Scientist: The target is an ester cyclase protein from Ralstonia: MTFRTDRYRTFPAFPGFSFQIERMVAEGDQVAAYLVFDGEHKSGVIDGIAPAGKRLRFSLLMLLTISDGKIIEKRAHFDRMDIHRQLSGEP

The starting binder is an antibody Fv: VH: QVQLQQWGAGLLKPSETLSLTCGVYGESVSYYIWSWVRQPPGKRLEWIGEINYDGRTNYHPSLKSRVTISLDMSKNQFSLNLTSVTAADTAVYFCARFKDIFTGGLDPWGQGTLVTVSS VL: DIQMTQSPSFVSASVGDRVTITCRASQGDDLGFAWYQQKPGKAPKLVIYAADTLQSGVPSRFSGSGSGTEFTLTISSLQPEDFATYYCQHDFDEISFGQGTKLEIK

The predicted pose of the binder on its target:
């Protein structure tokens, strides 16, 4: 099972970022993957925030639905406000 | 706020190259990903492709062999070239800003340029 | 290659009505899902991004919901200025748009 990040968009903003699966659980035709993104904000504006070299580390839960060995649906859950706080330095 | 204005020739003959430019005002092209989208008359919007602020591109597979999107940092502009046009390329062409890599969305948009390819 | 299908293709409704437009994608990722309003001769305008987040300056009568492969746009009390064509958009590996829903006032 391969998780795809949007590497051509993400890599220029966070060169050398990591996106690691830390836990996986499955039930029936569904897989839940707990991933951690880790990178430094080097380029591009994110949520109105100019790059200032801040480290961004956040977890993401992805729910995948599998049919005939193929991913047919991905649902991603993560805290957008947490990302904003980390990148802006605001509480 | 950010405004996009676009220009370029609107009438082409088959086999010519479509060339459009989008000027960015109120923000640097180096801060965002920039897109081109077209709309044939009476039909849905079709994404053409985009360029990242570092010059990397991603194009719709059906157009990849004919399309080039470029940045001009000194003029704060980006452009679209589409080679070997046919009548099927007749559409209103829009430039747009890709809002955010985590949330997506295209905002703002340019005013649009009707490009007509004659027979 | 993501196929986007909107329903209905056409809505005729009165001022004050509640209107719901549905979009189904052949693959789904709610992170990149958006809704646009387009009036004749104008560029599209972003209404909803990230499936359910209202764009700045868009009236609160607009709302988005859904996840995975099925998403809805709702206008809770239709106003005359809401007459337009609405497009859903999915951003998986490439951006794809639905065929549009034309909303006309009775």
């Amino acid at each position: 099972m391969t998780f795809r990040t949007d590497r051509y968009r993400t890599f220029p903003a966070f060169p050398g970022f990591s996106f690691q699966i830390e836990r996986m659980v499955a039930e029936g035709d569904q897989v839940a993957a707990y991933l951690v993104f880790d990178g430094e904000h080097k380029s591009g504006v994110i949520d109105g925030i100019a790059p200032a070299g801040k480290r961004l580390r956040f977890s993401l839960l992805m729910l995948l639905t599998i049919s005939d060995g193929k991913i047919i649906e991905k649902r991603a859950h993560f805290d957008r406000m947490d990302i904003h706080r980390q990148l802006s330095g605001e509480p | 706020q950010v405004q996009l204005q676009q220009w370029g020739a609107g009438l082409l003959k088959p086999s010519e190259t479509l060339s459009l430019t989008c000027g960015v005002y109120g923000e640097s092209v180096s801060y965002y990903i920039w897109s081109w989208v077209r709309q044939p008359p009476g039909k849905r919007l079709e994404w053409i492709g985009e360029i990242n602020y570092d010059g990397r591109t991603n194009y719709h597979p059906s157009l990849k062999s004919r399309v080039t999107i470029s940045l001009d940092m000194s003029k704060n502009q980006f452009s679209l070239n589409l080679t070997s046009v046919t009548a099927a390329d007749t559409a209103v062409y829009f430039c747009a800003r890709f809002k955010d890599i985590f949330t997506g969305g295209l905002d703002p948009w340019g005013q649009g340029t009707l490009v007509t390819v004659s027979s | 290659d993501i196929q986007m299908t909107q329903s209905p293709s056409f809505v005729s409704a009165s001022v004050g009505d509640r209107v719901t437009i549905t979009c189904r994608a052949s693959q789904g990722d709610d992170l990149g899902f958006a809704w646009y309003q387009q009036k004749p001769g104008k560029a599209p305008k972003l209404v909803i991004y990230a499936a359910d987040t209202l764009q700045s300056g868009v009236p609160s009568r607009f709302s988005g919901s859904g996840s995975g492969t099925e998403f809805t746009l709702t206008i809770s009390s239709l106003q005359p200025e809401d007459f337009a064509t609405y497009y859903c958009q999915h951003d998986f590996d490439e951006i794809s748009f639905g065929q549009g829903t034309k909303l006309e006032i009775k």

Where does it sit?

Colleague: The heavy chain covers the target's Y8 to F14 and its S43 to D47 loop, while the light chain lies along the strand around K74 and reaches R80. Binder residues carry H: or L:, target residues have no prefix, and numbering is sequential along each chain. Every structure and outcome here is computed, not measured.

Scientist: Is binding better with H:N58D, H:F98P and L:F92W together?

Colleague: No, it is predicted to be worse. H:D58 adds a salt bridge to R4, H:P98 still touches R9, and L:W92 spreads from K74 onto F3, I71 and E73. However, the light chain loses a salt bridge to R80 and a hydrogen bond to R75. No single mutation can be blamed, and the starting design remains the parent.

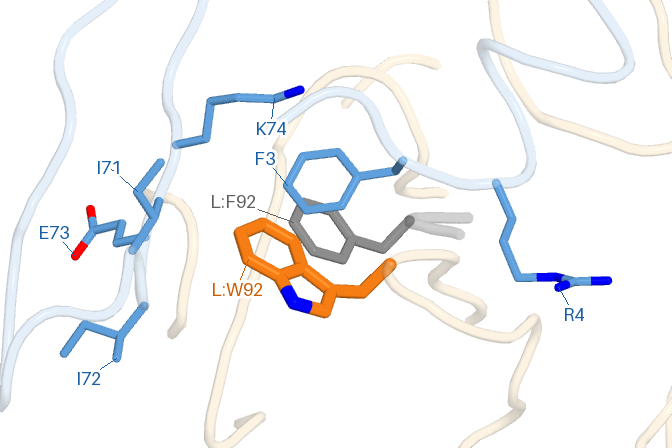
L:F92W near F3, I71, E73 and K74, with the old side chain gray, the new one orange and target residues blue. In every panel, a dashed line is a polar contact in that particular model; the discussion ignores those that don't recur across predictions.

Scientist: With H:G104Y, would the binder hold on more firmly?

Colleague: Yes, more firmly in the prediction. This CDR-H3 glycine has no steady contact, whereas tyrosine reaches D6 and hydrogen-bonds to it, which probably explains the gain. H:F102 also picks up F78. This candidate becomes the parent.

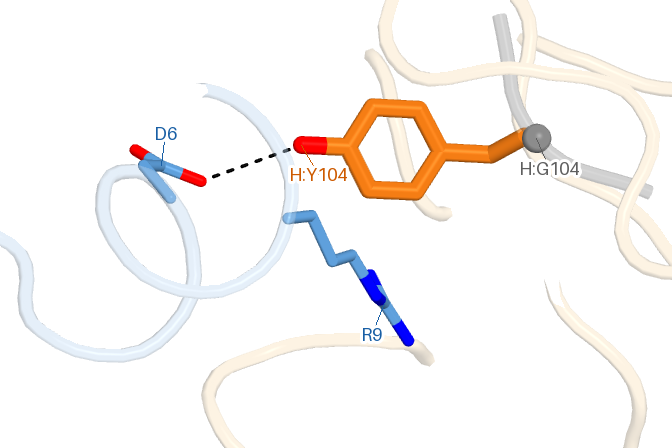
H:G104Y with D6 and R9.

Scientist: Is binding lower or higher after H:R56D?

Colleague: Neither; the predicted binding is essentially the same. In CDR-H2, aspartate trades arginine's contact with F11 for one with Y8. Both bond to Y8 through their own backbone, which may be why reversing the charge matters so little. The parent stays.

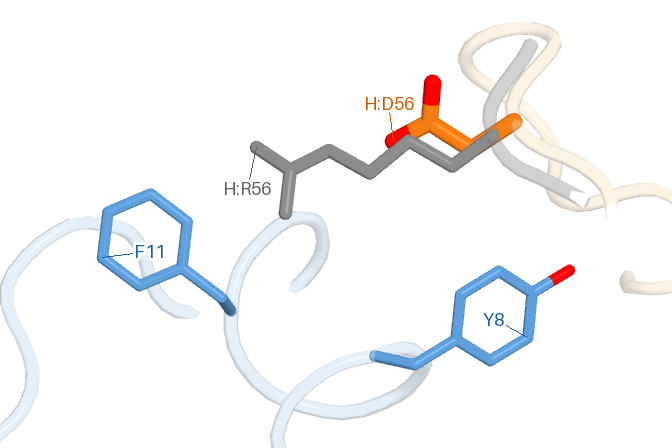
H:R56D beside Y8 and F11.

Scientist: Is binding worse or better with H:D100G?

Colleague: Worse, as modelled. The CDR-H3 aspartate rests against I46 and hydrogen-bonds to the backbone of D47. Glycine does neither, so that side chain seems to anchor this target loop. The mutation is dropped.

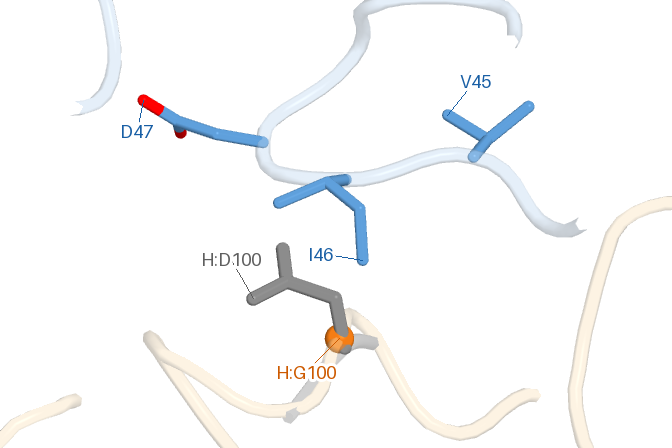
H:D100G next to V45, I46 and D47.

Scientist: Do L:Q27E, L:T53I and L:D91R improve binding?

Colleague: No, the prediction is far worse. In the parent, L:Q27 touches I72, L:T53 hydrogen-bonds to R80 and L:D91 pairs with R9. The candidate cannot be placed reliably, so its contacts are unknown. Isoleucine lacks threonine's hydroxyl, and arginine could repel R9, but these are only suspicions. The parent stands.

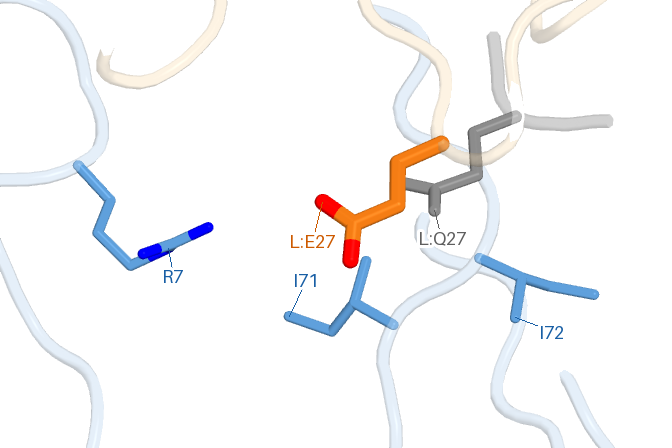
L:Q27E with R7, I71 and I72.

Scientist: Would H:I51M, L:D29F and L:D30N give a firmer hold?

Colleague: Yes, a firmer one is predicted. CDR-L1 gives up salt bridges to K74 and R75, but L:F29 still lies against K74, and L:N30 pairs backbone to backbone with K74 and hydrogen-bonds to the backbone of A76. H:M51, like isoleucine, only grazes Y8. Fitting the strand may matter more than matching its charge, though no mutation is isolated. All three carry forward.

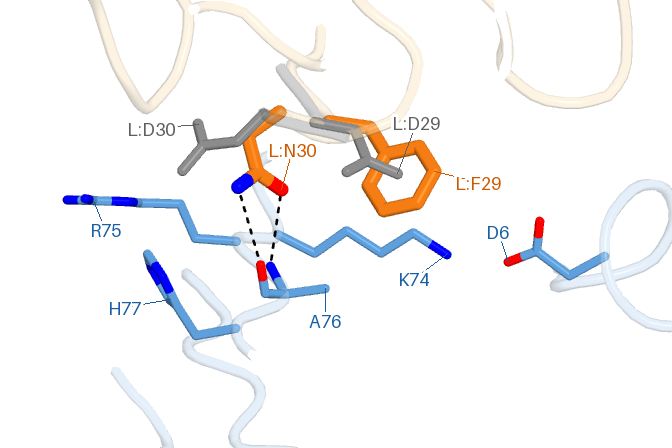
L:D30N and L:D29F along K74, R75, A76 and H77.

Scientist: Does binding fall or rise after H:Y31N, H:Y53N and H:D100I?

Colleague: It falls steeply in the model. H:N31 keeps the backbone bond to V45, but H:N53 only brushes the surface that tyrosine covers around P12 and G44. H:I100 touches I46 yet loses the bond to D47's backbone. Both losses plausibly contribute, and the parent is kept.

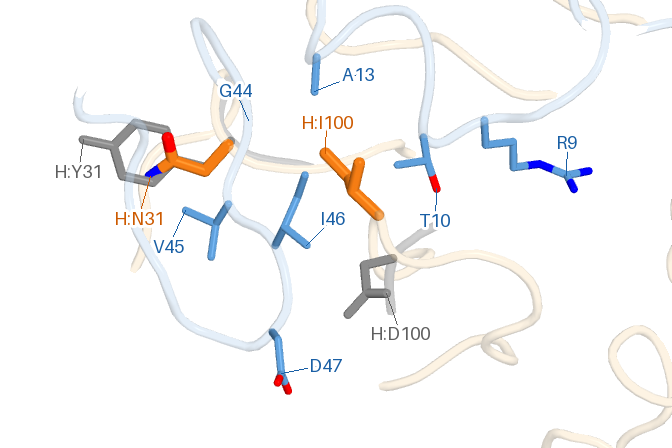
H:D100I and H:Y31N near G44, V45, I46 and D47.

Scientist: Are H:N58S, H:F102I and L:F92R worse or better for binding?

Colleague: Better, by prediction. H:S58 leaves Y8. H:I102 gives up F14, L56 and F58, keeps I46, F78 and I83, and adds D47. In CDR-L3, L:R92 hydrogen-bonds to the backbone of I71, despite sitting near the positive K74. That bond may help, as may L:Y49 settling against R80, but the credit is shared. This is the new parent.

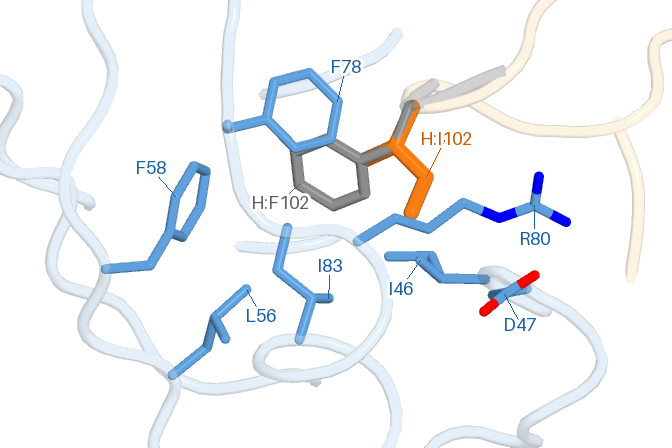
H:F102I among I46, D47, L56, F58, F78 and I83.

Scientist: Does the antibody bind better with H:Y32F, H:D100N and L:Q27L?

Colleague: No, it is expected to bind far worse. H:F32 keeps V45 and L:L27 moves closer to I72, but H:N100 loses the bond to D47's backbone, and L:Y49 leaves R80. Even asparagine, so like aspartate in shape, fails to reproduce that anchor here, although the other mutations may contribute. None is kept.

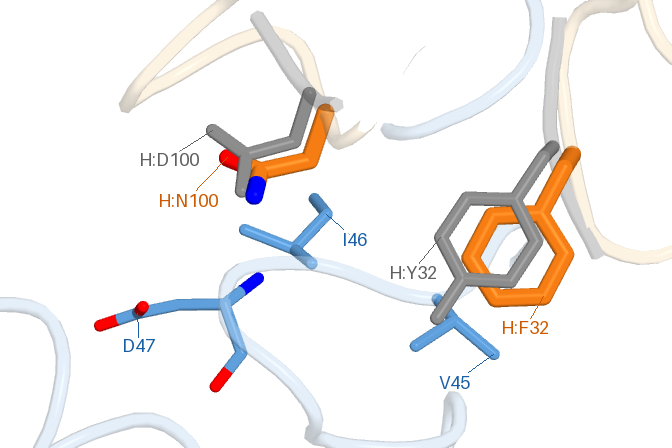
H:D100N and H:Y32F beside V45, I46 and D47.

Scientist: Would the grip be firmer with L:G28H, L:N30E and L:L31M?

Colleague: No, the modelled grip is much weaker. L:H28 reaches E73 and R75 but loses glycine's backbone bonds to I72 and K74. L:E30 has no lasting contact, while L:M31 keeps F78. The new side-chain contacts apparently cannot replace backbone pairing, so the parent stays.

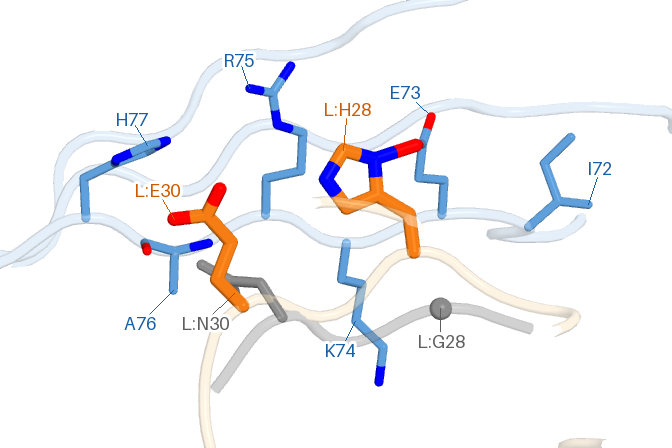
L:G28H and L:N30E along the stretch from I72 to H77.

Scientist: Does H:Y104R lower or raise binding?

Colleague: It lowers predicted binding. Arginine turns the hydrogen bond with D6 into a salt bridge, but it also brings positive charge close to R9, and H:I101 slips off F14 and I46. Neutral tyrosine probably suits a spot flanked by opposite charges, and it stays.

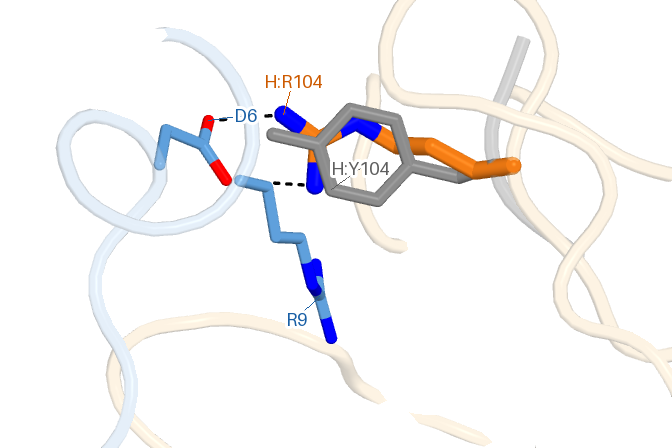
H:Y104R with D6 and R9.

Scientist: Is binding worse or better with H:E50D, H:R56Y and H:Y104H?

Colleague: Far worse, as computed. H:D50 preserves the salt bridge to R9, and H:Y56 gains packing against Y8. H:H104 contacts T5 and R9 in place of D6, while H:I101 loses T10 and F14. Disturbing CDR-H3 is a plausible cause, though not isolated. The parent is unchanged.

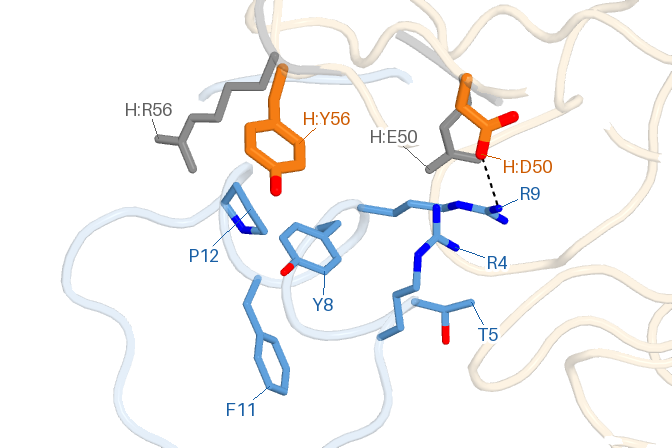
H:E50D and H:R56Y near Y8, R9, F11 and P12.

Scientist: Does H:Y53F make a better binder?

Colleague: No, the prediction is about the same. Phenylalanine covers P12, A13, S43 and G44 just as tyrosine does, suggesting that the ring matters and the hydroxyl is dispensable. The parent keeps tyrosine.

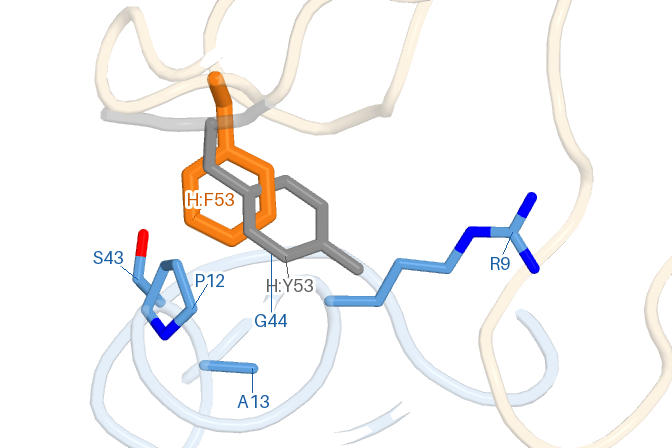
H:Y53F against P12, A13, S43 and G44.

Scientist: Would H:Y53F hold more firmly alongside H:Y104G and L:N30D?

Colleague: No, far less firmly in the model. H:F53 keeps its contacts, but H:G104 loses D6, L:D30 loses the backbone bonds to K74 and A76, and the antibody shifts. Since H:Y53F alone changes little, the two reversions are the likely cause. This candidate is set aside.

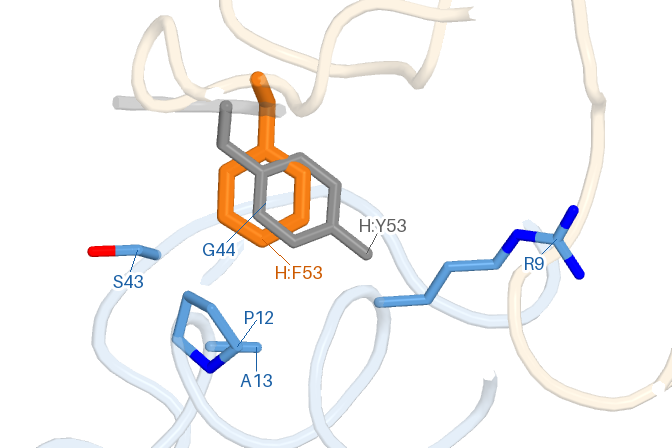
H:Y53F with R9, P12, A13, S43 and G44.

Scientist: Is binding lower or higher after H:I33P, L:F29D and L:N30Y?

Colleague: Much lower, by prediction. H:P33 still touches R9, but L:D29 and L:Y30 both lose steady contact with the strand. The antibody moves, and H:I101 leaves T10 and F14. Releasing CDR-L1 may drive this, though the proline could contribute. The parent stays.

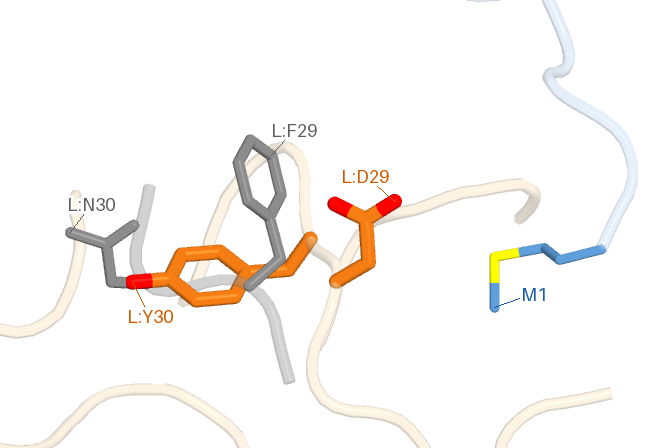
L:N30Y and L:F29D near M1, with the old binder laid onto the new pose.

Scientist: Which design comes out best overall?

Colleague: The one carrying H:I51M, H:N58S, H:F102I, H:G104Y, L:D29F, L:D30N and L:F92R. It has a confidently modelled interface and is predicted to bind far better than the start.

Its sequences are: VH: QVQLQQWGAGLLKPSETLSLTCGVYGESVSYYIWSWVRQPPGKRLEWIGEMNYDGRTSYHPSLKSRVTISLDMSKNQFSLNLTSVTAADTAVYFCARFKDIITYGLDPWGQGTLVTVSS VL: DIQMTQSPSFVSASVGDRVTITCRASQGFNLGFAWYQQKPGKAPKLVIYAADTLQSGVPSRFSGSGSGTEFTLTISSLQPEDFATYYCQHDRDEISFGQGTKLEIK

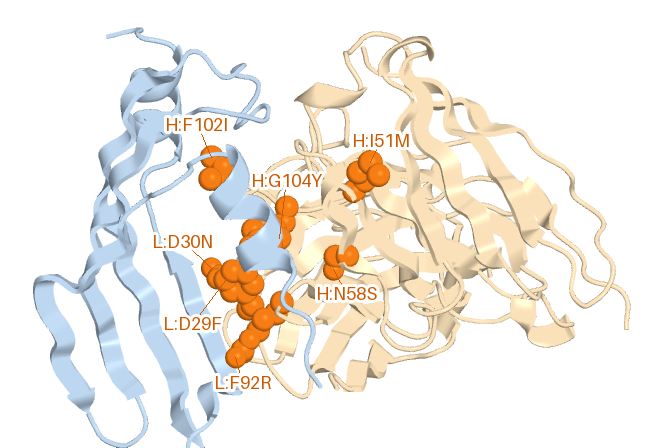
The whole final complex, with the target pale blue, the binder pale orange and side chains that differ from the start as orange spheres.

Scientist: So what does this target want from a binder?

Colleague: The predictions most clearly favor tyrosine at H:104, bonding to D6, and aspartate at H:100, bonding to D47's backbone. The best design also pairs acidic H:E50 and L:D91 with R9, sets hydrophobic H:I101 and H:I102 against the patch formed by F14, I46, F78 and I83, and lays an aromatic ring at H:53 over P12.

On the light chain, they favor backbone bonds to the strand from I71 to A76, made by L:G28, L:N30 and L:R92, although that evidence comes from combined mutations. They argue against added positive charge beside R9, removing the side chain at H:100 or H:104, and trading backbone hydrogen bonds for extra side-chain contact. A new salt bridge alone is no promise of better predicted binding.